The target was a STAS domain-containing protein from Arsenicicoccus.

Target sequence: MTVQLTHSVADDERLVLHARGALDIAETPRLAQAIDHIVAAGGRRLALDLTDLEFIDSTAIDAVVPRVRALRQLGGDLVVVASAERIVRPFVVSGTDRVLAIVGSLADADPRTELERARHRRRTGRQPAGPSADRAVRRKAS

Starting nanobody, numbered sequentially: EVQLVESGGGLVQAGGSLRLSCVASGITIENHFMAWYRQPPGNERDWVATILGSLTQYADSVKGRFTVSRDNAKNTLYLQMNSLEPEDTATYYCWDVDREIWGQGTLVTVSS

Backbone model:
């Protein structure tokens, strides 16, 4: 099984990398290269959309973690979009959910933008509507 | 067959302006993830600006001075460079990130 990777831009200027198929040891280099190309092109706020992914293993997860950290050092972030338990659970079991944000839908994929908007305002009195199902997103450090 | 061709480079005085063009042939670049890079003499390529759809992003060193844009009817990517400084001297490259295709480059020299 192979992986298909495509790009898009979310309404909040987030760069979205969509993955379909399987992300295993054989396909991990393609995922890593795709993320590295986005970063090389100045991408800073990314979402890895795994909504339609069928399978992911620890090799692919291990490749994502250092890229999240590198993006944060550049002032950006990378969030994972996934809702299927079999895709989310490997992140949780490995403790990787403590390093990166996992949100249930692409609409909720921008905890960094919400934090950045609050930071830019310096007046945290008004908040965007928060989805009830992604309280973990709001707990992401800034 | 598939090419990106940059043009519009040249010698310009500090404080001046230039508009670079990147004409695509063999592909349609509408909605492609496109970027400008530059390579100063003796240095590595540095990212300058990116466009994907309506999203534009800029390196800090050029923010407020450079503008990336796209004309879909002409299948052309532009880089408007204002308030040029000697440190902007470089060969400028157009990059189609989706296709992993680079142009040949166009040289910009900014003299004081």
């Amino acid at each position: 099984m192979t992986v298909q990777l495509t790009h898009s831009v979310a309404d909040d200027e987030r760069l979205v990398l969509h993955a379909r198929g399987a992300l295993d040891i054989a396909e991990t280099p393609r995922l890593a290269q795709a993320i590295d190309h986005i970063v090389a092109a100045g991408g800073r706020r990314l979402a890895l959309d795994l909504t339609d992914l069928e399978f992911i293993d620890s090799t692919a997860i291990d490749a994502v973690v250092p890229r999240v950290r590198a993006l944060r050092q550049l002032g950006g972030d990378l969030v994972v979009v996934a809702s299927a338990e079999r895709i989310v659970r490997p992140f949780v079991v490995s403790g990787t959910d403590r390093v990166l944000a996992i949100v249930g839908s692409l609409a909720d994929a921008d905890p960094r933008t919400e934090l950045e908007r609050a930071r830019h305002r310096r007046r945290t009195g008004r908040q965007p509507a928060g989805p009830s199902a992604d309280r973990a997103v709001r707990r992401k450090a800034s | 067959e598939v090419q990106l061709v940059e043009s519009g480079g040249g010698l310009v005085q500090a404080g001046g302006s230039l508009r670079l063009s990147c004409v695509a042939s063999g592909i349609t670049i509408e909605n492609h993830f496109m970027a400008w890079y530059r390579q100063p003499p003796g240095n590595e390529r540095d990212w300058v600006a990116t466009i994907l759809g309506s999203l534009t992003q800029y390196a800090d060193s050029v923010k407020g001075r450079f503008t990336v844009s796209r004309d879909n009817a002409k299948n052309t990517l532009y880089l408007q460079m204002n308030s040029l400084e000697p440190e902007d001297t470089a060969t400028y490259y157009c990059w189609d990130v989706d296709r992993e295709i680079w142009g040949q480059g166009t040289l910009v020299t900014v003299s004081s």

All structures here were generated by modelling, and all effects on binding were predicted from them rather than measured.

## Mutant 1: Q57A

Q57, in the binder's CDR2, lightly touched the target's loop residues G42 and G43. Replacing it with alanine worsened predicted binding, and the starting design remained the incumbent. The mutant could not be placed reliably on the target. Alanine may have been too short to reach the loop.

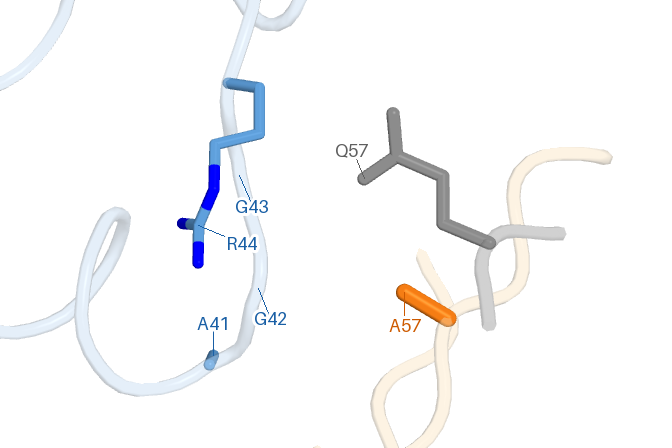
Q57A near target A41, G42, G43 and R44, with the old side chain in gray, the new one in orange and target residues in blue. Each close-up shows one of several predicted models, with close polar atoms joined by dashes; the discussion ignores those that don't recur across predictions.

## Mutant 2: Q57H+W95Y

Binder Q57 skimmed the target's glycine pair, while W95 in CDR3 rested on target helix residues H37 and A40. Introducing Q57H+W95Y brought a decline in predicted binding. No dependable pose emerged. Tyrosine may have covered less of the helix than tryptophan, but either replacement could have been responsible.

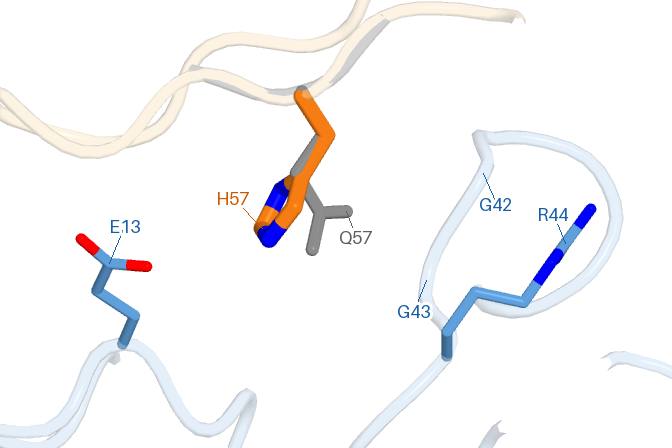
Q57H laid onto the earlier design's pose, near target E13, G42, G43 and R44.

## Mutant 3: L52P+D98E

The binder's L52 (CDR2) lay against target strand residue V9, and its D98 (CDR3) hydrogen-bonded to target H7. L52P+D98E was predicted to weaken binding. The new contacts were uncertain. Proline restricts the backbone and glutamate carries its charge one carbon farther out, so each could have disturbed the fit along the strand.

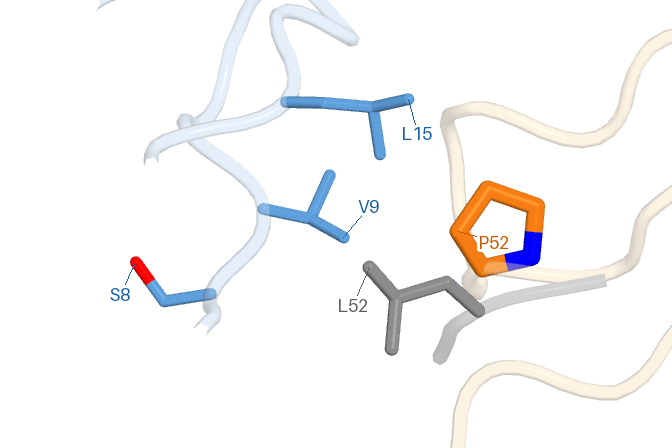
L52P laid onto the earlier design's pose, near target S8, V9 and L15.

## Mutant 4: S54N+R99T

Neither S54 in the binder's CDR2 nor R99 in its CDR3 touched the target consistently. Tighter binding was computed for S54N+R99T, which became the incumbent. Binder N54 just reached target D12, while T99 made no lasting contact. So faint a touch did not explain the gain, and neither replacement could be credited alone.

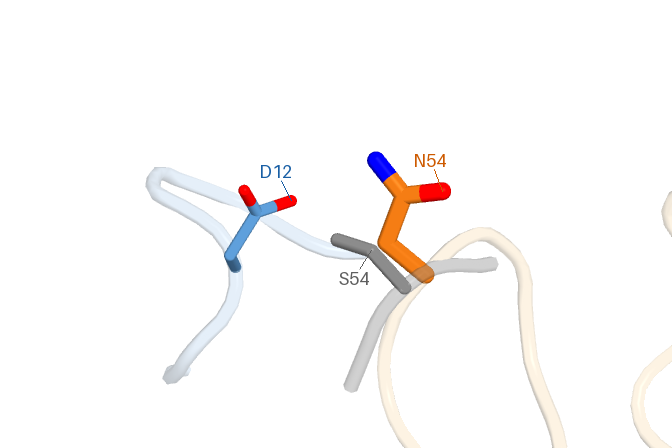
S54N beside target D12.

## Mutant 5: A35L+D98R

A35, in the binder's CDR1, grazed target A41, and binder D98 held its hydrogen bond to target H7. In silico, the affinity of A35L+D98R declined relative to the incumbent. The binder's position was left unresolved. Leucine might have crowded the target helix, or the long, positive arginine might have fitted poorly beside H7.

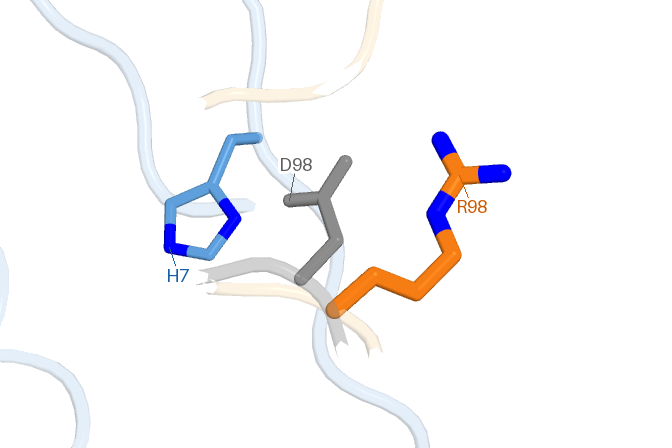
D98R laid onto the earlier design's pose, beside target H7.

## Mutant 6: N54Q

N54Q lengthened the binder amide that brushed target D12. The takeaway was that predicted binding held steady, and the incumbent kept N54. The glutamine had no consistent partner on the target, which suggested that the touch on D12 had contributed little.

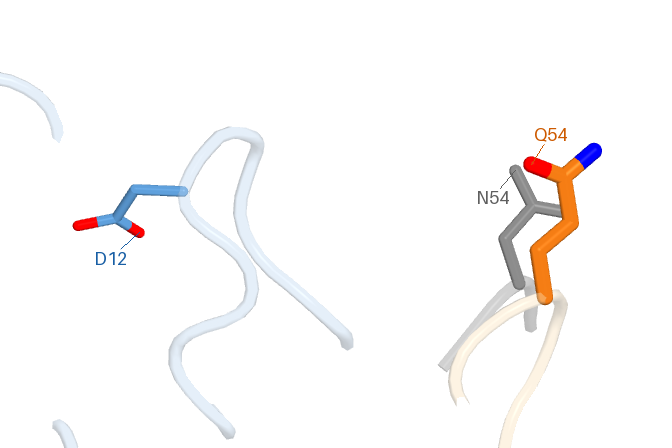
N54Q beside target D12.

## Mutant 7: A35M+N54R

Binder A35 and N54 made only glancing contact with target A41 and D12, respectively. The predicted consequence of A35M+N54R was much worse binding. No trustworthy arrangement of the complex was found. Both mutants with a larger residue at binder position 35 had lost ground, consistent with limited room near A41, although the arginine could also have contributed.

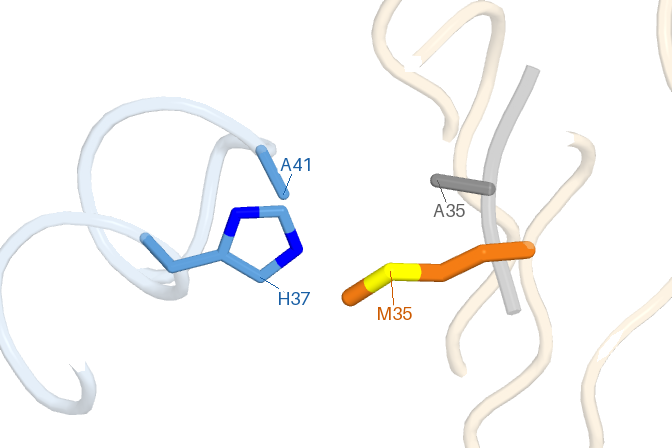
A35M near target H37 and A41.

## Mutant 8: F33L+N54H

In the incumbent, F33 of CDR1 nestled against target H7, L15, I38 and A41, and N54 brushed target D12. Introducing F33L+N54H gave no appreciable shift in predicted binding, so the pair was not kept. Binder L33 retained only H7, and H54 grazed target E13. The ring's broad coverage seemed dispensable, unless the histidine had made up for its loss.

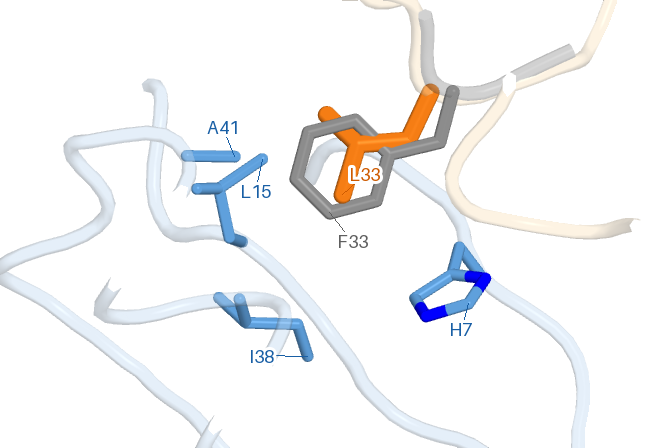
F33L among target H7, L15, I38 and A41.

## Mutant 9: L52P+D98I

The incumbent's L52 sat against target S8, V9 and L15, with its D98 bonded to target H7. L52P+D98I weakened modelled binding. The pose was too uncertain to show contacts. An isoleucine side chain cannot form a hydrogen bond, but the proline, shared with mutant 3, was an equally plausible cause.

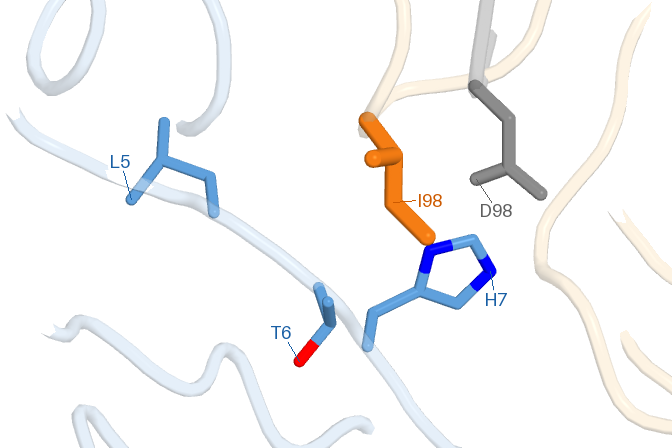
D98I near target L5, T6 and H7.

## Mutant 10: G53A+E100D

Binder G53, in CDR2, had no regular target contact, while E100, in CDR3, leaned on target H37. Much tighter binding was computed for G53A+E100D, and it became the incumbent.

The binder shifted on the target. Its A53 lightly touched target V9, and D100 stayed against H37. Binder W95 gained packing on target A41, while L52 lost target L15. A less flexible CDR2 or a shorter acid at position 100 may have let the binder settle better against the helix, but the two effects were not separated.

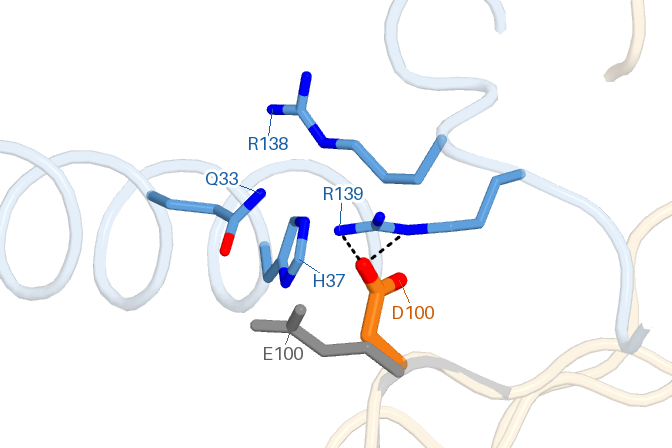
E100D with the old binder laid onto the new pose, near target Q33, H37, R138 and R139.

## Mutant 11: T56P+D98R

Binder T56, in CDR2, lacked a steady partner, whereas D98 still hydrogen-bonded to target H7. In silico, the affinity of T56P+D98R fell far below the incumbent's. The mutant had no reliable placement. A second loss involving D98R cast suspicion on arginine there, though proline could have distorted CDR2 without touching the target.

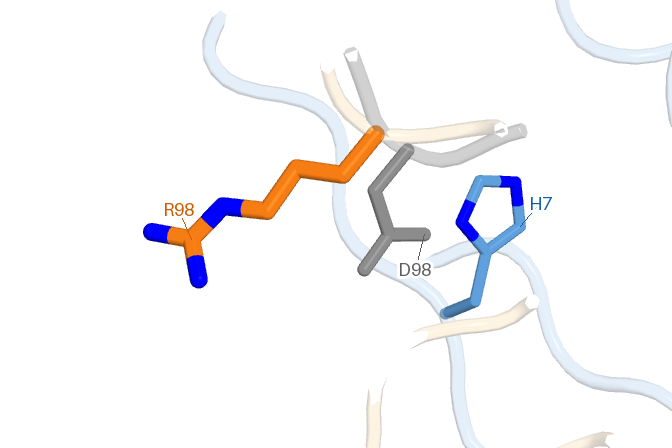
D98R laid onto the earlier design's pose, next to target H7.

## Mutant 12: T56L+D98H

T56L+D98H replaced the same binder residues, the unengaged T56 and the D98 bonded to target H7. Here, predicted binding deteriorated. Binder H98 both hydrogen-bonded to H7 and packed against it, and L56 found no stable contact. However, the pose moved and binder T50 lost its packing on target A41. Keeping the bond to H7 was apparently not enough, perhaps because added bulk unseated the binder elsewhere.

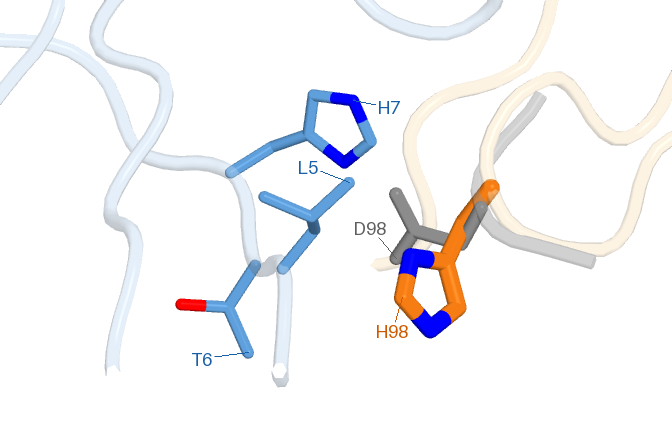
D98H near target L5, T6 and H7.

## Mutant 13: Q57M

The incumbent's Q57 only skimmed target L15, A41, G42 and G43. Q57M strengthened predicted binding and was carried forward. Binder M57 packed against target G42, although binder F33 lost contact with target L15. Glycine leaves the backbone exposed, and a long, flexible, nonpolar side chain probably lay against it better than a polar amide did. That reading also fitted the losses with short alanine and, less directly, rigid histidine.

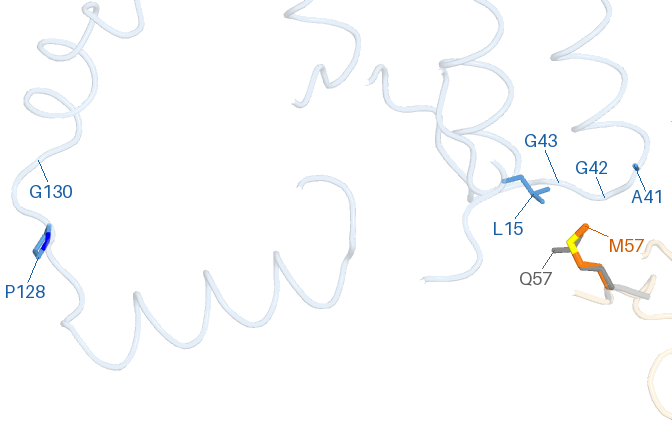
Q57M near target L15, A41, G42, G43, P128 and G130.

## Mutant 14: F33L+D98S

Binder F33 covered target H7, I38 and A41, and binder D98 was bonded to the same H7. F33L+D98S improved predicted binding and became the incumbent.

Binder L33 kept H7 and I38, S98 preserved the hydrogen bond, and L52 gained packing on H7. The bond evidently did not require a negative charge, and two smaller side chains may have allowed a closer fit around the histidine. F33L had brought no gain in mutant 8, which hinted at serine, but the background and accompanying replacement differed.

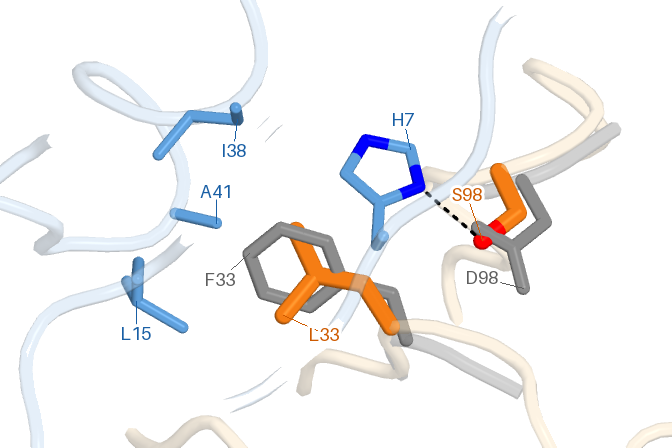
F33L+D98S among target H7, L15, I38 and A41.

## Mutant 15: L52F+S98T

Binder L52 lay along target H7, S8 and V9, and binder S98 hydrogen-bonded to H7. Introducing L52F+S98T produced a decline in computed binding. F52 added target L15, and T98 touched H7 without the bond. Binder V97 gained target A41, but binder L33 lost both H7 and I38. The extra bulk may have spoiled the fit around H7, at a cost the new packing did not repay.

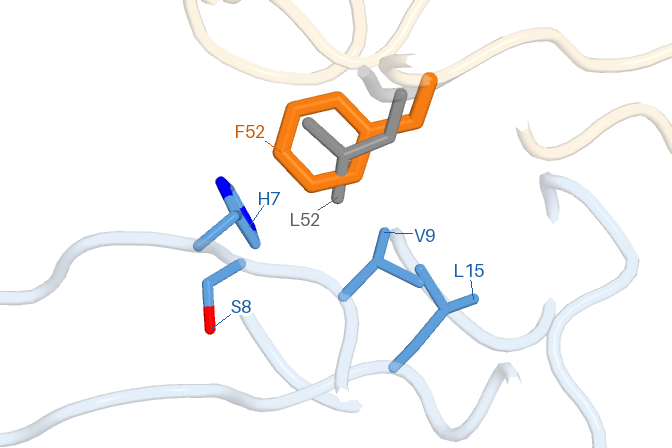
L52F near target H7, S8, V9 and L15.

## Mutant 16: L52I+D100N

Binder L52 contacted target H7, S8 and V9, while binder D100 rested on target H37. Far weaker binding was computed for L52I+D100N. I52 kept those strand contacts and added target L15, which binder L55 lost. N100 no longer packed against H37 and only grazed target Q33. Either isoleucine's branching near the backbone or the removal of a negative charge beside H37 could have caused the drop.

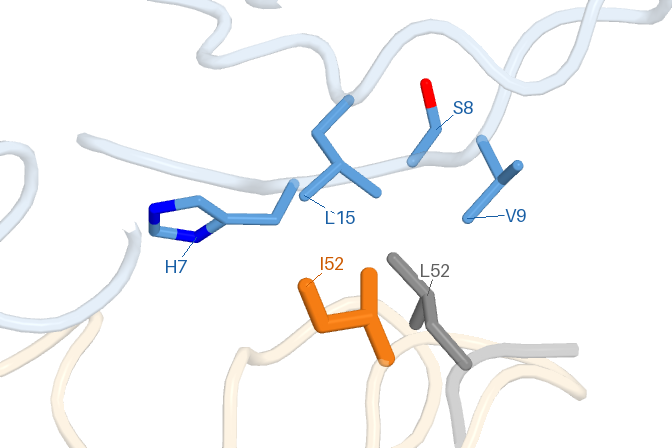
L52I near target H7, S8, V9 and L15.

## The resulting design

Mutant 14 was the best overall, carrying F33L+G53A+S54N+Q57M+D98S+R99T+E100D. It was predicted to bind far better than the starting nanobody, and its interface was modelled with confidence.

Final sequence: EVQLVESGGGLVQAGGSLRLSCVASGITIENHLMAWYRQPPGNERDWVATILANLTMYADSVKGRFTVSRDNAKNTLYLQMNSLEPEDTATYYCWDVSTDIWGQGTLVTVSS

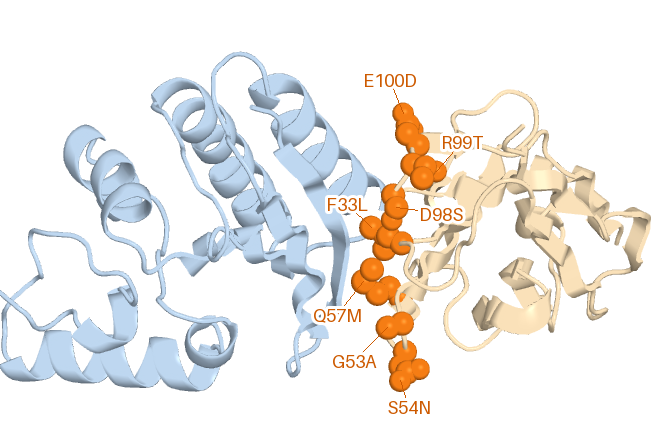
The whole final complex, with the target in pale blue, the binder in pale orange and side chains that differ from the start as orange spheres.

## What the predictions favored

The predictions favored a binder spanning the target's strand residues H7, S8, V9, E13 and L15 and the helix leading into G42. On the helix side, binder framework residue Y37 hydrogen-bonded to the backbone of target A40, and binder W47 and T50 to that of A41. These three were never replaced, so their importance was inferred from contacts alone. The binder's large aromatic W95 covered target H37, A40 and A41, with V97 and the short, acidic D100 also against H37. At binder position 57, flexible, nonpolar methionine lay against target L15 and G42 and gave the only gain traced to a single replacement.

On the strand side, the favored binder had leucines at 33, 52 and 55, alanine at 53, and a small hydrogen-bonding serine at 98 facing target H7. Binder position 54 accepted either amide.

The predictions disfavored alanine at binder position 57. They also went against mutants that enlarged A35, replaced L52, T56 or W95, neutralized D100, or put anything other than aspartate or serine at 98, although those warnings all came from paired replacements. Extra contacts did not reliably help: this target appeared to prefer compact side chains around H7 and undisturbed packing along its helix.